# Tuning a nanobody against a gamma-butyrobetaine hydroxylase-like domain

Target sequence: MLPITIKVKEGKFLFVEWDDKTTNAIKLKNLRHFCPCASCKSDREQYSKSYIPIFNDDQVTLSDIEVIGHYAVKIIWKDGHAAGIYEFGFLKQLSDKNQK

Starting nanobody (VHH): QVQLQESGGGLVQAGGSLRVSCAASGRTSGIAVVAWFRQAPGKEREFLAAMILERVEKYGDSVRGRFTISRDYAKNSVDLQLDGLRPEDTAVYYCAARNSLLDVDEAERYDYWGQGTQVTVSS

Folding the sequences together gives this model.
Amino acid sequence: MLPITIKVKEGKFLFVEWDDKTTNAIKLKNLRHFCPCASCKSDREQYSKSYIPIFNDDQVTLSDIEVIGHYAVKIIWKDGHAAGIYEFGFLKQLSDKNQK
Amino acid sequence: QVQLQESGGGLVQAGGSLRVSCAASGRTSGIAVVAWFRQAPGKEREFLAAMILERVEKYGDSVRGRFTISRDYAKNSVDLQLDGLRPEDTAVYYCAARNSLLDVDEAERYDYWGQGTQVTVSS
């Protein structure tokens, strides 16, 4: 399953259209919170009981999305964070979960 | 760097067809999207179509049904078939490429551009 359209909507959502014509929206806050890089994973695991992330605007503003091979994207945030490699399957799962 | 070269433009009568081709050379392993745009005199560049990850096609919102993007593996090119051409299709047709899926229909997002190929449709 491959993404064919990625856009930022309302400054809050990453809109993804997939090659099967399904569409999803992911809150940028959730995209950042669930960044799969080692540092972000460690933060979530270390503080998961009592931790509620507070992001400034630059931490949840997208600068770019680079393709990694044919299986993932690297998301580049305005604050300079760019360590997260989001496999397409993970990106799809994240959009399904975060519809609530 | 990446170099893009368009070919296949020319003069054609209304109702005719042309095939324009985009060949990429240089460090092409980082290309995720190859797109076609056009620009008529005095107009902004208009998104026509994109080939995404070498296999997925996206077309501009305009419902023309006349243009088809494809990959030519023998020529290692991304082609745009222009059918049912009209005088208003007269423009310079540009190939562009990038390694990002964000806003693939927005010309300002592309760093690599070809020189353009002129398509002129006579009435």
């Amino acid at each position: 399953m491959l993404p064919i359209t990625i856009k930022v909507k309302e400054g809050k959502f990453l809109f993804v259209e997939w090659d099967d014509k399904t569409t999803n929206a992911i809150k940028l806050k959730n995209l950042r919170h669930f960044c799969p890089c080692a540092s972000c994973k460690s933060d979530r695991e270390q503080y998961s009981k009592s931790y509620i992330p507070i992001f400034n605007d630059d931490q949840v503003t997208l600068s770019d999305i680079e393709v990694i091979g044919h299986y993932a994207v690297k998301i580049i945030w305005k604050d300079g964070h760019a360590a997260g490699i989001y496999e397409f399957g993970f990106l799809k799962q994240l959009s399904d979960k975060n519809q609530k | 760097q990446v170099q893009l070269q368009e070919s296949g433009g020319g003069l054609v009568q209304a109702g005719g067809s042309l095939r324009v081709s985009c060949a990429a050379s240089g460090r092409t392993s980082g290309i995720a999207v190859v797109a076609w745009f056009r620009q008529a005199p005095g107009k902004e560049r208009e998104f026509l179509a994109a080939m995404i990850l070498e296999r997925v096609e996206k077309y501009g919102d305009s419902v023309r049904g006349r243009f088809t993007i494809s990959r030519d593996y023998a020529k290692n090119s991304v082609d745009l078939q222009l059918d049912g051409l009209r005088p208003e299709d007269t423009a310079v047709y540009y190939c562009a490429a990038r390694n990002s899926l964000l806003d693939v229909d927005e010309a300002e997002r592309y760093d690599y551009w070809g020189q353009g190929t002129q398509v002129t449709v006579s009435s």

The target was a gamma-butyrobetaine hydroxylase-like N-terminal domain-containing protein from Ignavibacteria. Its site centred on two largely β-strand stretches, Leu2 to Val8 and Leu62 to Val67, along with Asp19, His70 and Phe88. The nanobody's CDR2 covered the N-terminal end, CDR3 engaged both stretches, and CDR1 reached target Val67.

All structures and binding outcomes here were computed, not measured. Numbering is sequential along each chain rather than by an antibody scheme. Every change was made on the binder, in the best design so far, called the reference.

## The target's N-terminal strand and its neighbours

The first candidate was p.Ile52Leu + p.Asp105Ile. Ile52 had rested on target Ile4, and Asp105 had formed a salt bridge with target Lys7. The pair yielded a far looser predicted binder. No reliable pose emerged, so losing the charge pair was only one possible cause.

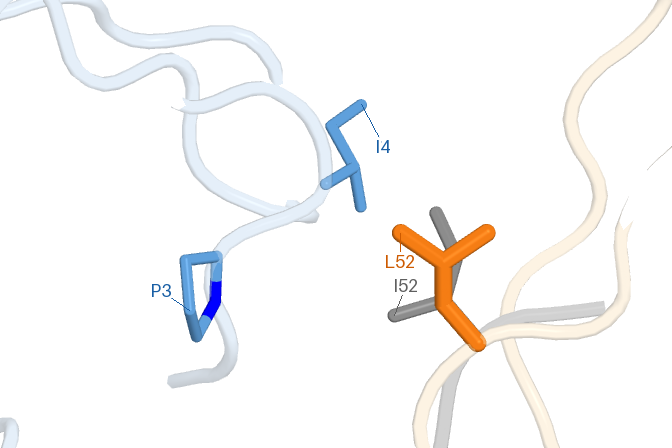
p.Ile52Leu beside target Pro3 and Ile4, with the old side chain gray, the new one orange and target residues blue. These views use one predicted model apiece and draw its polar contacts as dashes; the text goes by what most predictions agree on, which may be fewer bonds.

Next, p.Leu101Gly removed a side chain lying against target Ile6 and Val67. The computed verdict was severely detrimental. The complex could not be placed reliably, probably because glycine gave up hydrophobic contact and loosened the loop.

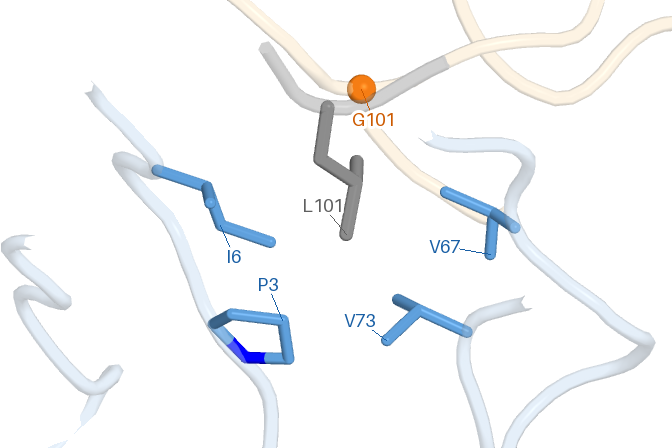
p.Leu101Gly among target Pro3, Ile6, Val67 and Val73.

In p.Glu54His + p.Val56Leu, Glu54 had grazed target His70, while Val56 had touched target Leu2, Ile4 and Asp19. Predicted affinity increased, and this became the reference. Both positions kept their partners, and binder Leu102 gained target Ile65. Leucine may have filled its patch better, though neither change was tried alone.

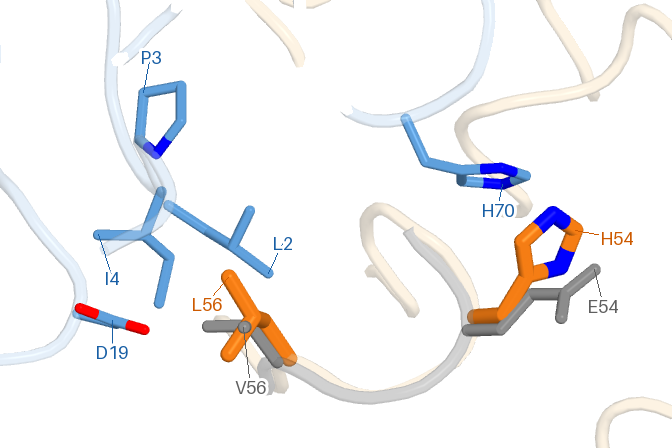
p.Glu54His + p.Val56Leu with target Leu2, Ile4, Asp19 and His70.

The change p.Ile52Met replaced the isoleucine resting on target Ile4. It probably left the nanobody binding less tightly, by the prediction. Met52 still reached Ile4, but other binder residues lost target Phe88, Asp19 and Ile65, suggesting that isoleucine's shape supported the surrounding packing.

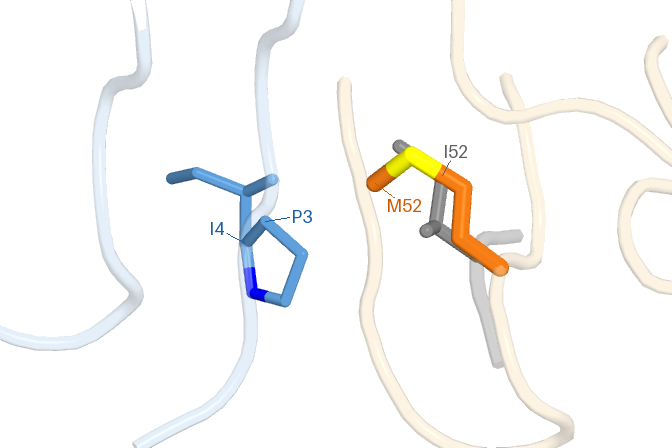
p.Ile52Met next to target Pro3 and Ile4.

The candidate p.His54Glu + p.Glu57Thr altered residues that only brushed target His70 and Ile4, respectively. Its predicted binding was about the same as that of the reference, which stayed. Glu54 settled against His70 and binder Lys58 gained a salt bridge to target Glu17, perhaps offset by binder Leu53 leaving target Leu2 and Val67.

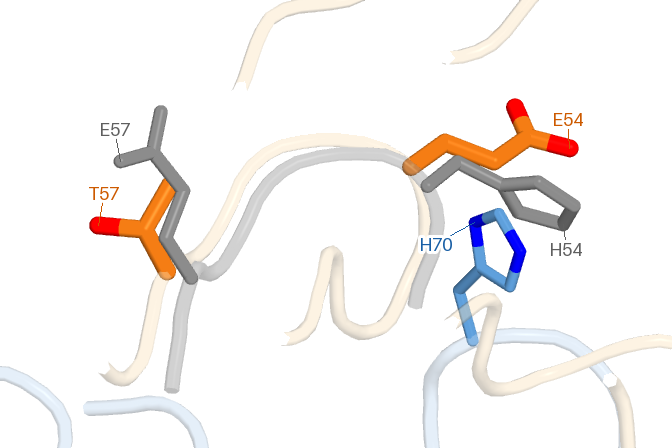
p.His54Glu + p.Glu57Thr with target His70.

## CDR3 along the strands, CDR2 beside it

In p.His54Glu + p.Asp103Asn, His54 had skimmed target His70, while Asp103 had a backbone hydrogen bond to target Ile6 and a salt bridge to Lys7. The result was a far looser binder in the prediction. Glu54 leaned on His70, and Asn103 kept only the backbone bond. Since Glu54 had just been tolerated, the lost charge was the likelier cause.

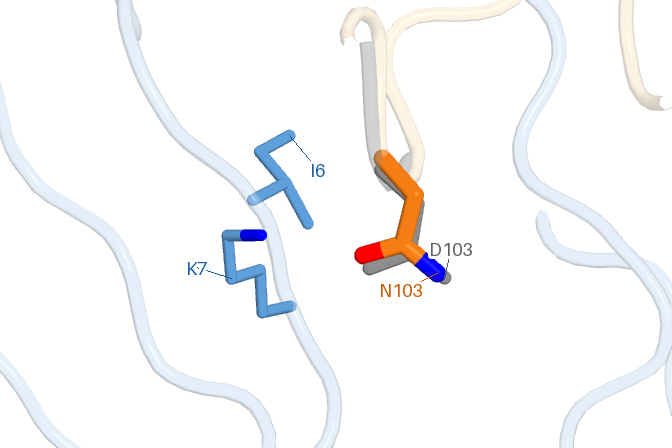
p.Asp103Asn facing target Ile6 and Lys7.

Then came p.Asn99Ser + p.Val104Leu. Asn99 had hydrogen-bonded to the backbone of target Val67 through both its main chain and side chain, and Val104 had hardly reached target Ile4. The modelled verdict was strongly detrimental. Leu104 stayed peripheral, Ser99 kept only the main-chain bond, and binder Leu53 lost target Phe88. Serine may have been too short to replace the amide.

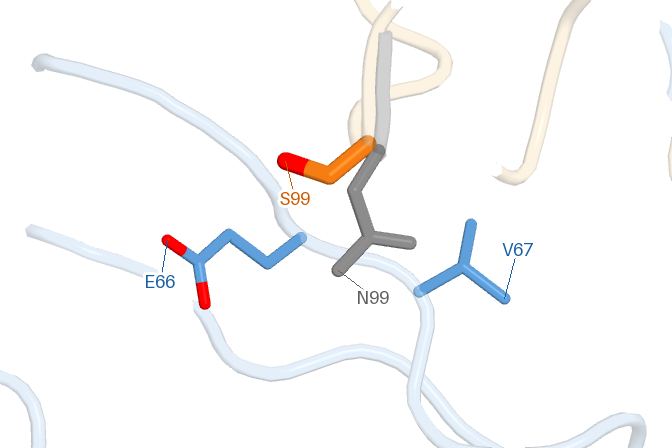
p.Asn99Ser alongside target Glu66 and Val67.

With p.Leu53Asp + p.Ser100Glu, acids replaced a leucine touching target Leu2, Val67 and Phe88 and a serine hydrogen-bonded to target Asp64 and the Ile65 backbone. Computed affinity decreased. Asp53 kept Leu2 and bonded to target His70, while Glu100 sat near target Asp64 and Glu66. Charge repulsion and lost hydrophobic packing plausibly both contributed.

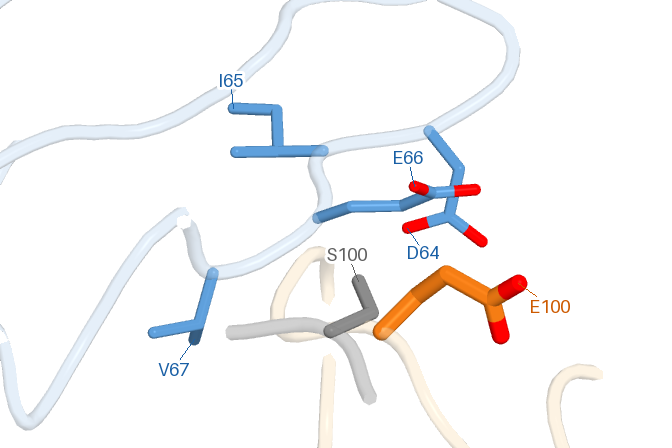
p.Ser100Glu against target Asp64 through Val67.

The candidate p.Leu53Tyr + p.Asp103Asn changed that same leucine and the aspartate paired with target Lys7. It was expected to bind far less tightly. Tyr53 traded target Phe88 for a hydrogen bond to the Pro3 backbone. Asn103 again lacked the salt bridge, making that loss the leading suspect.

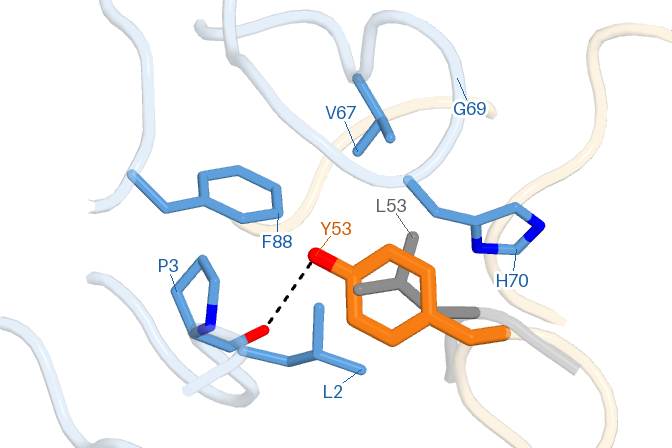
p.Leu53Tyr among target Leu2, Pro3, Val67 and Phe88.

In p.Arg55Val + p.Leu56Phe, both old residues had touched target Leu2, with Leu56 also reaching Ile4 and Asp19. This variant was a weaker predicted binder than the reference. Phe56 kept those partners, but Val55 made no lasting contact and binder Leu53 lost its hydrophobic contacts, possibly displaced by the larger ring.

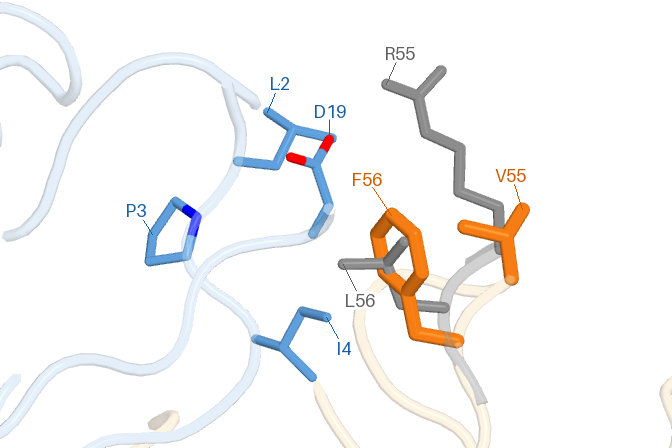
p.Arg55Val + p.Leu56Phe near target Leu2, Ile4 and Asp19.

The pair p.Ser100Val + p.Asp105Glu replaced the serine bonded to target Asp64 and Ile65 and lengthened an acid paired with target Lys7. It gave a much looser modelled binder. Without a dependable pose, the contacts offered no explanation.

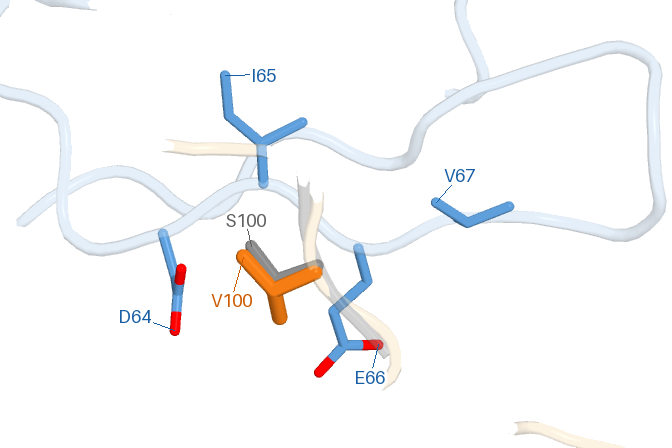
p.Ser100Val beside target Asp64 through Val67.

For p.Leu56Asn + p.Leu101Pro, the old contacts were target Leu2, Ile4 and Asp19 for Leu56, and target Ile6, Val67 and Phe88 for Leu101. The predicted effect was detrimental. Asn56 kept Ile4 and bonded to the target Pro3 backbone, while Pro101 kept Ile6 and Val67 but missed Phe88. Reduced hydrophobic coverage was a likely cost.

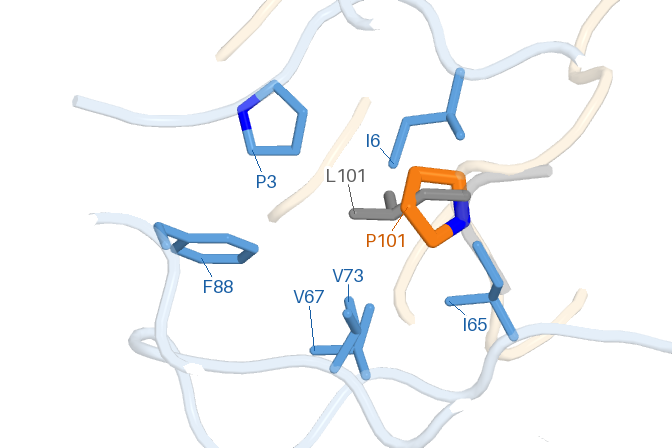
p.Leu101Pro with target Ile6, Val67 and Phe88.

## The rim and the region around target Asp64

On its own, p.Glu57Thr changed a residue at the fringe of target Ile4. Predicted affinity roughly matched the reference, so it was not kept. Thr57 only grazed target Ile4 and Lys21. Nearby contacts shifted as they had when Glu54 accompanied it, suggesting that position 54 mattered little in that background.

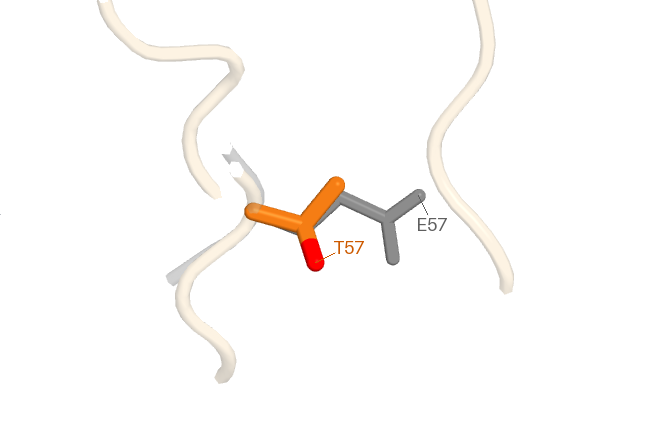
p.Glu57Thr, with no target residue near enough to draw.

In CDR1, p.Ala32Met extended a small residue touching target Val67. The prediction had it binding more tightly, and it became the reference. Met32 kept Val67 and also reached target His70. That added packing apparently outweighed the loss of binder Ser100's bond to the target Ile65 backbone.

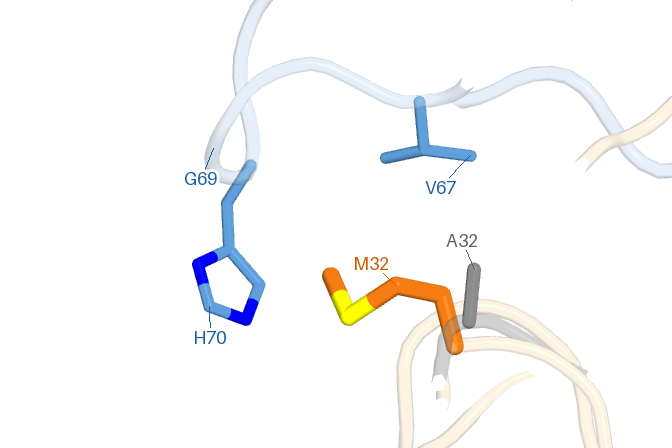
p.Ala32Met by target Val67, Gly69 and His70.

In p.Asp105Tyr + p.Arg109Glu, Asp105 had paired with target Lys7 and Arg109 had bonded to the target Ser63 backbone. This was a far weaker predicted binder, with no trustworthy pose. Removing an acid near Lys7 and adding one near target Asp64 could both have hurt.

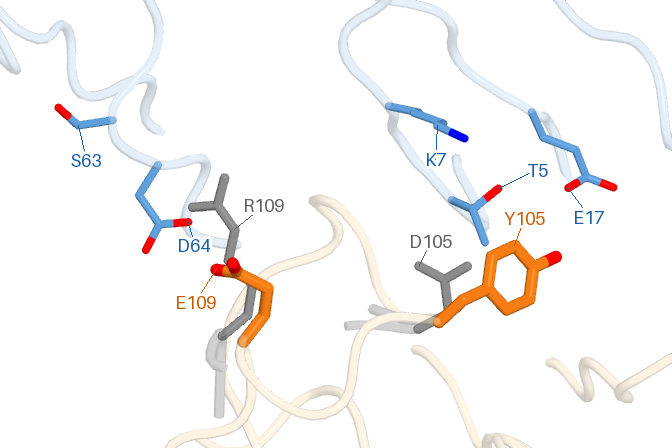
p.Asp105Tyr + p.Arg109Glu with target Lys7, Ser63 and Asp64.

Next was p.His54Glu + p.Ser100Tyr. By then His54 lay against target His70, and Ser100 hydrogen-bonded to target Asp64. The pair yielded a tighter predicted binder and became the reference. Glu54 hydrogen-bonded to His70, Tyr100 lay across target Asp64, Ile65 and Glu66, and binder Arg109 gained a salt bridge to Asp64. The ring plausibly covered this acidic stretch without repulsion, though its contribution was not isolated.

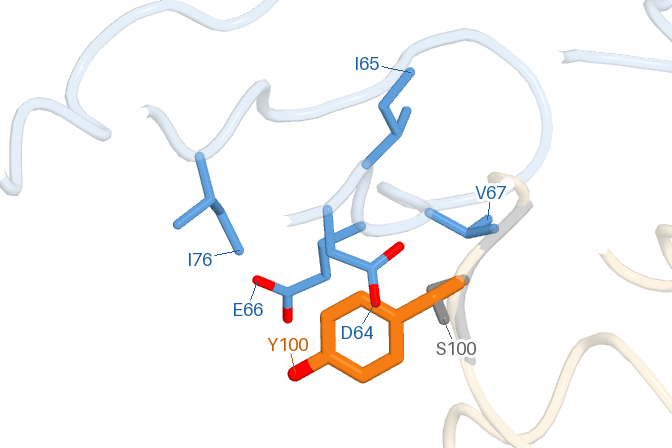
p.Ser100Tyr with target Asp64, Ile65, Glu66 and Ile76.

## Packing between the target's two stretches

The candidate p.Met32Leu + p.Leu102Tyr altered the methionine on target Val67 and His70 and the leucine on target Ile6, Lys7 and Asp64. The computed verdict was heavily detrimental. No convincing pose remained to explain it, although tyrosine may have been too bulky there.

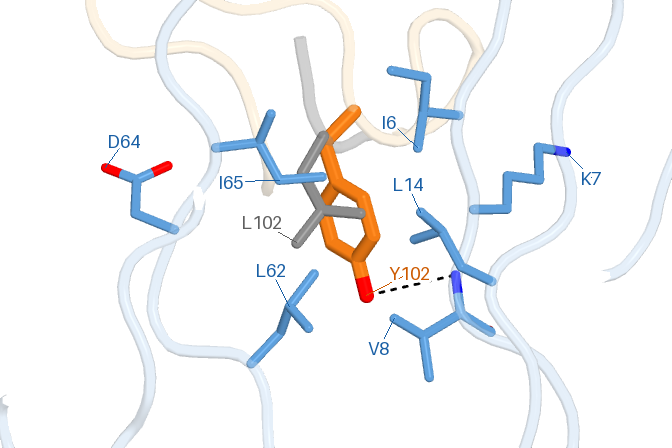
p.Leu102Tyr among target Ile6, Lys7, Leu62 and Asp64.

In p.Leu53Phe + p.Arg98Lys, Leu53 had touched target Leu2, Val67 and Phe88, and Arg98 had formed a salt bridge with target Asp64. Modelled affinity was about level, and the reference stayed. Phe53 added target Pro3 and His70 while Lys98 made no stable contact, so a gain and a loss may have cancelled.

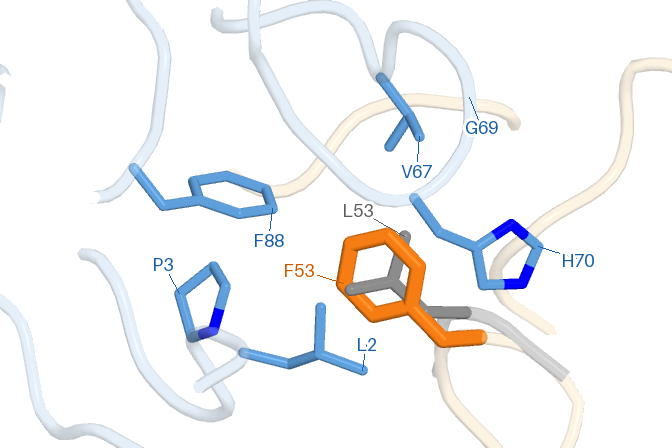
p.Leu53Phe amid target Leu2, Pro3, Val67, His70 and Phe88.

The pair p.Glu57Phe + p.Leu102Tyr replaced a glutamate brushing target Ile4 and the leucine on target Ile6, Lys7 and Asp64. It was predicted to bind far less tightly, again without a reliable pose. Tyr102 was common to both such candidates, which pointed to crowding without proving it.

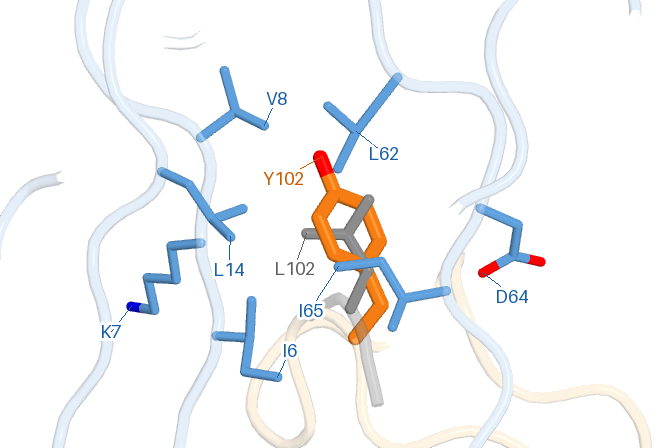
p.Leu102Tyr with target Ile6, Val8, Leu14 and Ile65.

## The whole interface

The best design carried p.Ala32Met + p.Val56Leu + p.Ser100Tyr, with position 54 back at glutamate. Its predicted binding was far better than the starting nanobody's, and its interface was modelled with confidence.

Final sequence: QVQLQESGGGLVQAGGSLRVSCAASGRTSGIMVVAWFRQAPGKEREFLAAMILERLEKYGDSVRGRFTISRDYAKNSVDLQLDGLRPEDTAVYYCAARNYLLDVDEAERYDYWGQGTQVTVSS

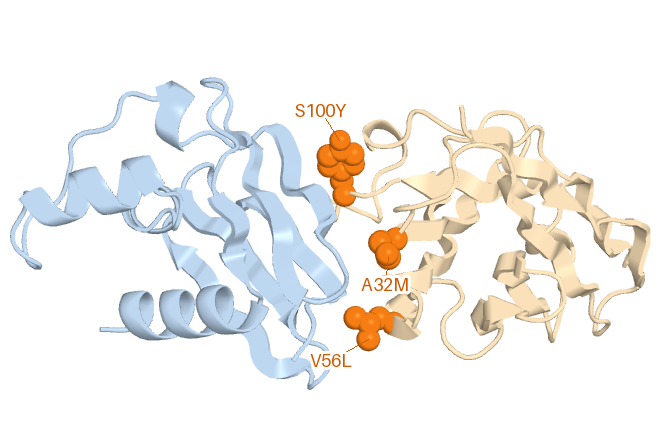
The final complex, with the target pale blue, the binder pale orange and side chains that differ from the start as orange spheres.

The predictions favored hydrophobic coverage of target Leu2, Ile4, Ile6, Val67 and Phe88 by binder Ile52 and leucines at 53, 56, 101 and 102. They also favored methionine at 32, reaching target His70, and tyrosine at 100 together with Glu54. Binder Asn99, Leu101 and Asp103 tied CDR3 to the target backbone. Charges were complementary, with binder Asp103, Asp105 and Glu106 around target Lys7, and binder Arg98 and Arg109 at target Asp64.

The clearest things to avoid were glycine at binder position 101 and methionine at 52, each tried alone. Paired changes also argued, less directly, against neutralizing Asp103 or Asp105, shortening Asn99, putting tyrosine at 102, or placing acids at 100 or 109 near target Asp64.